# An antibody Fv against a DUF952 protein, swap by swap

A tryptophan on a helix marked the site, with hydrophobic side chains and acidic residues for company. It belonged to our target, a DUF952 domain-containing protein from Chitinophagaceae. Every structure and outcome here came from computation, and none was measured.

The target sequence: MDSQVIYHLTTVEEWEDAQDKGSYEPPSFQREGFVHCCTQEQLESVQERHFKGQENLVKLVIDPSLLNQKLQYDRDEQLQQEFPHVYGPLNLSAVIEIVFLAPITSDKENIDNRRVD

The starting antibody Fv: VH: EVQLVQSGAEVKKPGSSVKVSCKASGYTFTNYYISWVRQAPGQGLEWMGEIDIGNGKTYYAQKFQGRVTITADESTSTAYMELSSLRSEDTAVYYCARRDGRSLSYLDYWGQGTLVTVSS VL: NFMLTQPHSVSESPGKTVTISCTRSSGKIARFSVQWYQQRPGSAPTTVIYRKDRRPSGVPDRFSGSIDSSSNSASLTISGLKTEDEADYYCQSIDYSIRALVFGGGTKLTVL

Modelled complex:
Amino acid sequence: MDSQVIYHLTTVEEWEDAQDKGSYEPPSFQREGFVHCCTQEQLESVQERHFKGQENLVKLVIDPSLLNQKLQYDRDEQLQQEFPHVYGPLNLSAVIEIVFLAPITSDKENIDNRRVD
Amino acid sequence: EVQLVQSGAEVKKPGSSVKVSCKASGYTFTNYYISWVRQAPGQGLEWMGEIDIGNGKTYYAQKFQGRVTITADESTSTAYMELSSLRSEDTAVYYCARRDGRSLSYLDYWGQGTLVTVSS
Amino acid sequence: NFMLTQPHSVSESPGKTVTISCTRSSGKIARFSVQWYQQRPGSAPTTVIYRKDRRPSGVPDRFSGSIDSSSNSASLTISGLKTEDEADYYCQSIDYSIRALVFGGGTKLTVL
Repeated sequence: MDSQVIYHLTTVEEWEDAQDKGSYEPPSFQREGFVHCCTQEQLESVQERHFKGQENLVKLVIDPSLLNQKLQYDRDEQLQQEFPHVYGPLNLSAVIEIVFLAPITSDKENIDNRRVD
Repeated sequence: EVQLVQSGAEVKKPGSSVKVSCKASGYTFTNYYISWVRQAPGQGLEWMGEIDIGNGKTYYAQKFQGRVTITADESTSTAYMELSSLRSEDTAVYYCARRDGRSLSYLDYWGQGTLVTVSS
Repeated sequence: NFMLTQPHSVSESPGKTVTISCTRSSGKIARFSVQWYQQRPGSAPTTVIYRKDRRPSGVPDRFSGSIDSSSNSASLTISGLKTEDEADYYCQSIDYSIRALVFGGGTKLTVL
């Protein structure tokens, strides 16, 4: 209860590969050294910014108390928000649920408040 | 070793309900899903739904929504599938099958099947 | 929603090779797991291929799986056919839009 779950968005294929390997490393991991995660409130924005139109997305629901690597909230200066980062490969035992995500297929700029007719 | 053992064959009248059991052994029951799949005589496999044993959440195929209820009893390592308002078209062999909680779709072990016959 | 379409039946002689296709009607098959199950008469299904091309322990390497993105299909290939391979074969994948597992219609393999 005292720690909120965090989330990671990935593809079906990447998640299934992780099961063969015994841990999860996203493609960016080699470059950055951590797994990008987000909070519930950040989910929609992350999907829209990085995964628009993708049909094969899954949301990994992660219990931070089960992580075997350091969890650190780092500030993204462009977004003025702190994002949870897991500094190391994500242990599969920390993933407590997997949820399929419907794709975001339309640009939200076409649905603004000026269209209240 | 992993085993899924199902209850015996049943003969039912139209309009009644049937509840099939699936007793799991040889693994940590709460780490997996149990799916239910049926097969009418001479027909293919049809997924009915599943339960995440660890948290009790259920998912049902739209065709069976409202008629199927999937439950589990952790203390006996047993899953159940109940199908109500039976029709002759529900005559089939009903299978339970295990899905790893981290797998998105793979049913790795299957029960022996339970024949349910619906006849007037 | 999508369908997985398989041929109704195939036949081939012992020692030969057979390929069973599984075509996805919409959405890209290559982006999702594909399983292949074998069902002998009177028996429960058992897995011969999971995740497109992986074999469970105990399944001989003459069973193989593949994906063809251009035809949006998966294939099960059985080489060195044996009479014991005579069975029904089902492909299976997931429809994430409705959170449901989808089976192909099944293919009866006859080994003459």

Heavy-chain residues carry the prefix H:, light-chain residues L:, and target residues none. Numbering runs sequentially along each chain instead of following an antibody scheme.

At the start, CDR-H3 met that tryptophan, W15, through H:R102 and H:L104. The light chain offered basic and polar side chains to E13, E16 and D20, while CDR-L3 lay against F100.

## H:D100K and H:R102V

The first variant combined H:D100K and H:R102V in CDR-H3, and it scored below the start. H:D100 had no lasting contact, whereas H:R102 had rested against W15 and made a backbone hydrogen bond to it. The variant could not be placed reliably on the target, so either the charge reversal or the short valine might have been responsible.

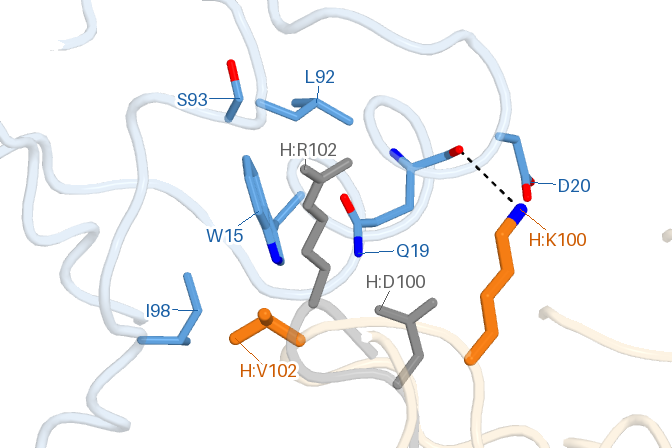
H:R102V and H:D100K near W15, Q19 and D20, with old side chains gray, new ones orange and target residues blue. Dashes in these pictures mark polar contacts in a single prediction; the text goes by what most predictions agree on, which may be fewer bonds.

## H:L104H and H:S105Y

Farther along that loop, H:L104H with H:S105Y was predicted to weaken binding. The leucine had nestled among V12, W15, E16, I98 and F100, while the serine had no regular partner. No dependable complex emerged. A polar histidine may have suited that largely greasy patch poorly, though the bulky tyrosine could also have interfered.

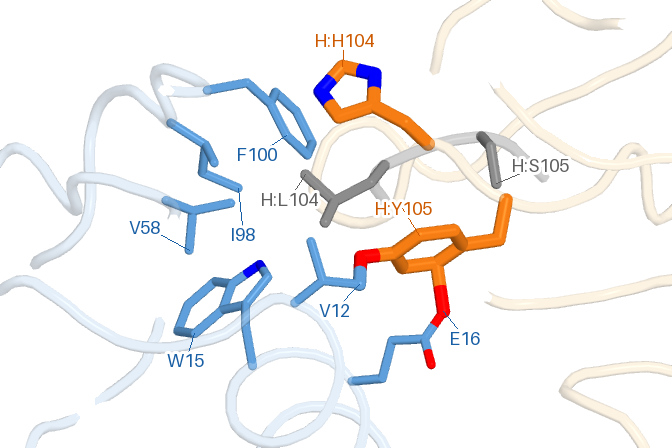
H:L104H and H:S105Y with V12, W15, I98 and F100.

## L:S33R

With L:S33R in CDR-L1, computed binding went down. The serine had hydrogen-bonded to E16, and the arginine's contacts could not be established. A positive charge beside a glutamate sounds attractive, but a spot within reach of a small hydroxyl perhaps had no room for arginine.

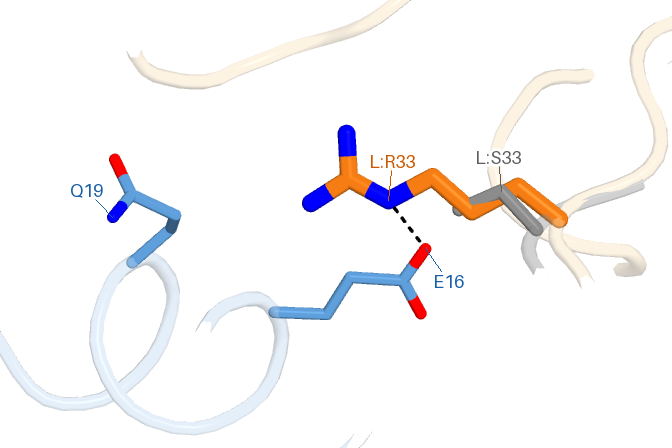
L:S33R with E16 and Q19.

## L:G27L

Another CDR-L1 swap, L:G27L, made a poorer predicted binder. The glycine had no consistent hold on the target and the variant's placement was uncertain, so contacts did not explain the result. Possibly the loop needed glycine's backbone freedom.

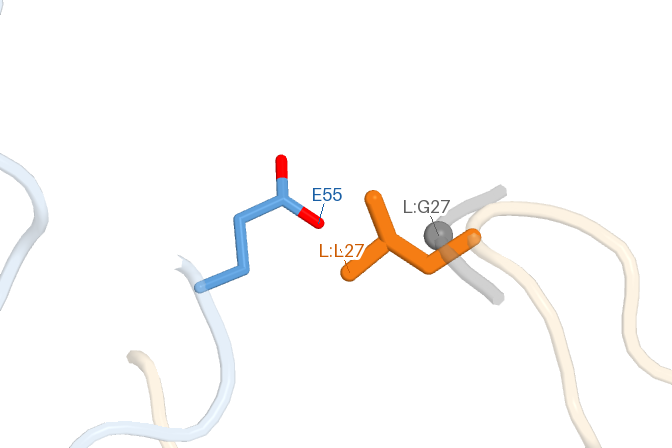
L:G27L with E55.

## H:R102Q and L:S33R

Pairing H:R102Q with L:S33R also scored below the start. The original residues had engaged W15 and E16 respectively, and where their replacements sat was unclear. Because L:S33R had been unfavorable alone, this said little about the glutamine.

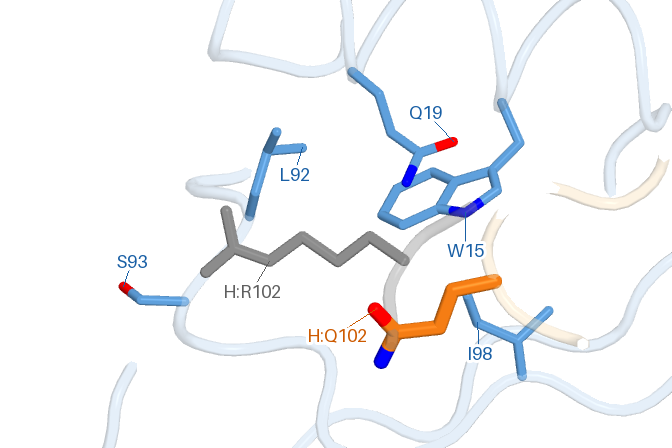
H:R102Q with W15, Q19 and L92.

## H:R102Y and L:R51S

H:R102Y together with L:R51S was predicted to be harmful. In CDR-L2, L:R51 had lain along E16, hydrogen-bonded to its backbone and formed a salt bridge with D20. The variant gave no trustworthy arrangement. Serine lacked the reach and charge for that role, but the tyrosine, replacing a W15 partner, could have contributed too.

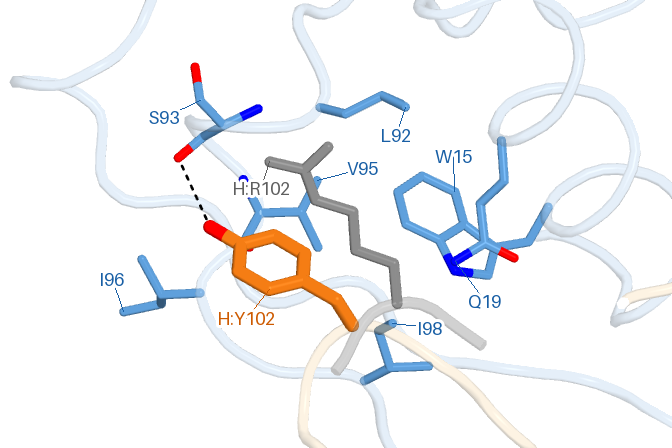
H:R102Y with W15, L92, V95 and I98.

## H:R102I and L:R51Y

Computed binding fell again with H:R102I and L:R51Y. Both arginines, one at W15 and the other at E16 and D20, gave way to uncharged side chains, and the new contacts remained unresolved. Losing the charge opposite D20 was one plausible cause. The starting Fv remained the best design so far.

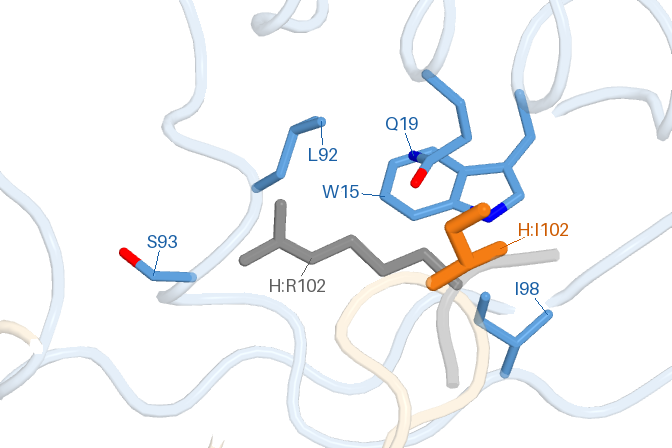
H:R102I with W15, Q19 and I98.

## H:G101R and H:S103N

The CDR-H3 swaps H:G101R and H:S103N scored above the start. Where the glycine had only grazed I98, the arginine lay against E97 and formed a salt bridge with it. H:103 merely traded a faint touch on Q19 for one on I98.

Elsewhere, L:R54 settled against D20, while H:R102 and H:L104 lost their packing with W15 and L:R51 lost its hydrogen bond to the E16 backbone. The new charge pair may have outweighed those losses, although neither swap was tested alone. Both were carried forward.

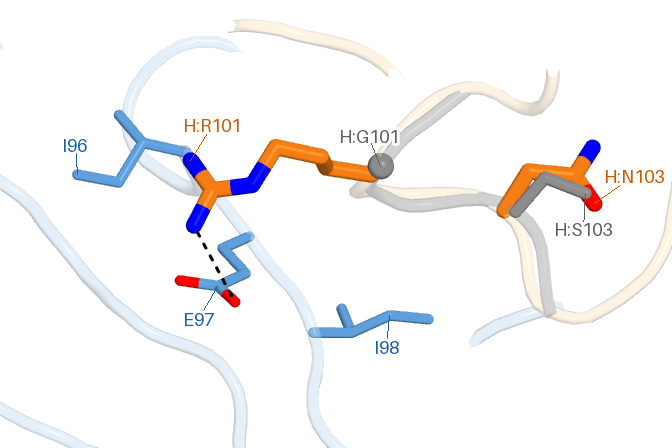
H:G101R and H:S103N with I96, E97 and I98, the old binder laid onto the new pose.

## H:R102H and L:I94A

On that background, H:R102H with L:I94A was predicted to strengthen binding. The histidine kept the backbone hydrogen bond to W15, restored close contact with that residue, and hydrogen-bonded to the backbones of L92 and V95. A compact ring with polar nitrogens seemed well suited to doing these jobs together. In CDR-L3, L:94 had no persistent contact just before or after the swap.

H:L104 also regained W15. E97 switched its salt bridge from H:R101 to H:K57 and no longer sat close to the like-charged H:D52. The contacts pointed toward the histidine without isolating it, and both swaps joined the best design so far.

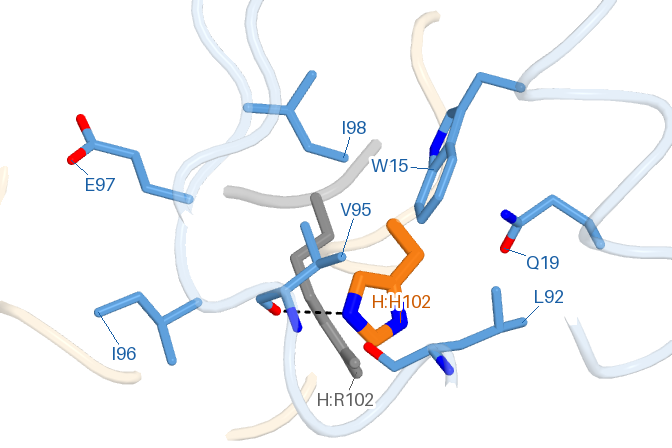
H:R102H with W15, L92, V95 and I98.

## L:R31D and L:R54K

L:R31D with L:R54K was predicted to be harmless, scoring about level with the best design so far. In CDR-L1, the aspartate leaned on N56 as the arginine had. In CDR-L2, the lysine touched D20 without keeping the salt bridge. Neither arginine appeared essential, unless opposing effects had cancelled, and the swaps were not kept.

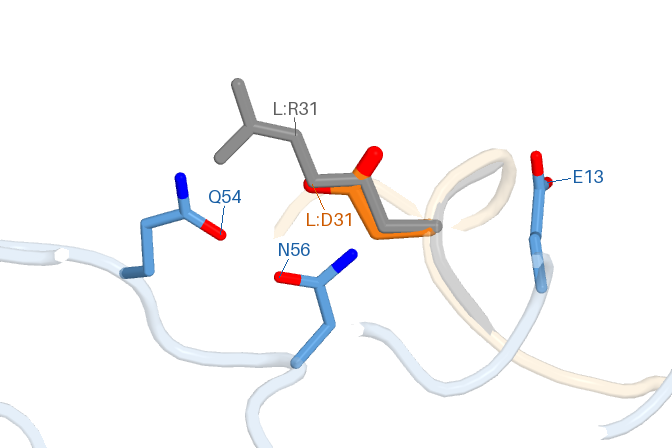
L:R31D with E13, Q54 and N56.

## L:R51E

The single swap L:R51E sent computed binding sharply down. In the best design so far, this arginine bridged to D20, lay along E16 and once more hydrogen-bonded to its backbone. The glutamate variant had no credible docking. It presumably gave up those interactions and pointed a negative charge at an acidic helix, a reading consistent with the earlier variants that removed the positive charge here.

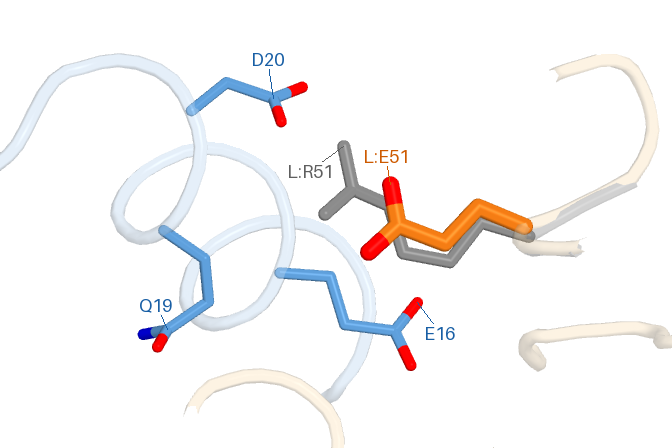
L:R51E with E16, Q19 and D20, the variant laid onto the earlier design's pose.

## H:S105F and L:A30E

H:S105F in CDR-H3 and L:A30E in CDR-L1 yielded a poorer predicted binder. The serine had just brushed E16, and the phenylalanine reached F100, but neighboring H:L104 lost hold of I98. The glutamate, like the alanine, only skimmed E13. The ring may have displaced the leucine, or the added acid may have been unwelcome near E13.

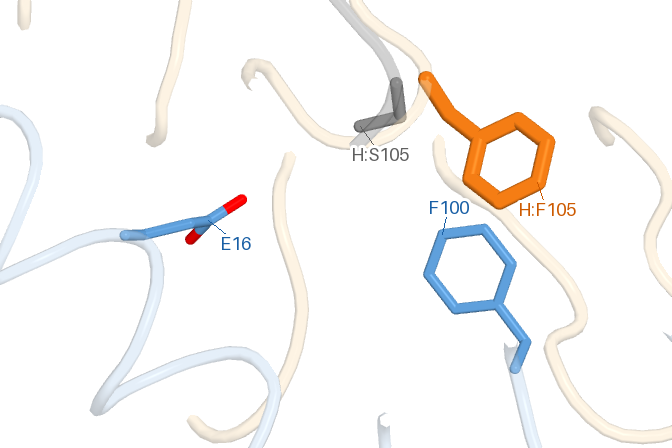
H:S105F with E16 and F100.

## L:Y96E

In CDR-L3, L:Y96E was predicted to weaken binding. The tyrosine had covered V12 and F100, whereas the glutamate retained only F100. A new contact between L:A94 and F100 did not make up the difference. This hydrophobic surface probably preferred a broad aromatic ring to a carboxylate, which is costly to remove from water.

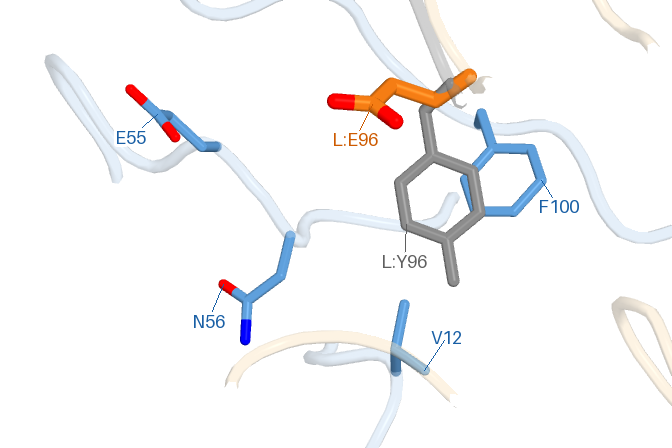
L:Y96E with V12, N56 and F100.

## H:D52F

With H:D52F in CDR-H2, computed binding went up. The aspartate had no stable partner on the target, while the phenylalanine rested against E97. Further contacts appeared between H:R101 and I96, L:A94 and F100, and L:Y96 and V58, although H:K57 lost its salt bridge to E97 and H:L104 drew away from E16. The swap likely helped by adding contact surface and removing a negative charge near E97, and it was kept.

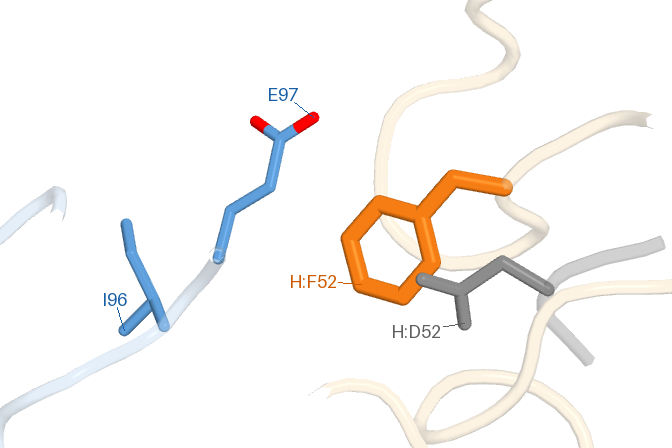
H:D52F with I96 and E97.

## The resulting design

The best design overall carried H:D52F, H:G101R, H:R102H, H:S103N and L:I94A. It scored far above the start, and its interface was predicted with moderate confidence.

Its sequence: VH: EVQLVQSGAEVKKPGSSVKVSCKASGYTFTNYYISWVRQAPGQGLEWMGEIFIGNGKTYYAQKFQGRVTITADESTSTAYMELSSLRSEDTAVYYCARRDRHNLSYLDYWGQGTLVTVSS VL: NFMLTQPHSVSESPGKTVTISCTRSSGKIARFSVQWYQQRPGSAPTTVIYRKDRRPSGVPDRFSGSIDSSSNSASLTISGLKTEDEADYYCQSADYSIRALVFGGGTKLTVL

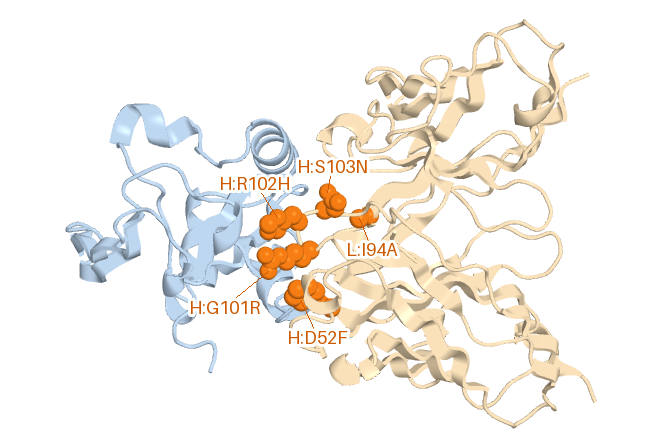
The whole final complex, target pale blue and binder pale orange, with side chains that differ from the start as orange spheres.

## What this target wanted from a binder

Around W15, the predictions favored a CDR-H3 that combined close fit with backbone hydrogen bonds. Histidine at H:102 sat among W15, L92, V95 and I98, while leucine at H:104 covered V12, W15 and V58. Near E97 they favored an aromatic ring over an acid at H:52, with H:N55 hydrogen-bonding to E97 and H:R101 lying against I96. Of the retained swaps, only H:D52F was tested alone.

On the light chain, the predictions favored arginine at L:51 facing E16 and D20, a small hydrogen-bonding serine at L:33, and tyrosine at L:96 over V12, V58 and F100. They argued against arginine at L:33 and leucine at L:27 and, less directly, against histidine at H:104 or large rings at H:105. They also disfavored an acid at L:96 and, most strongly, at L:51, opposite the target's acidic helix.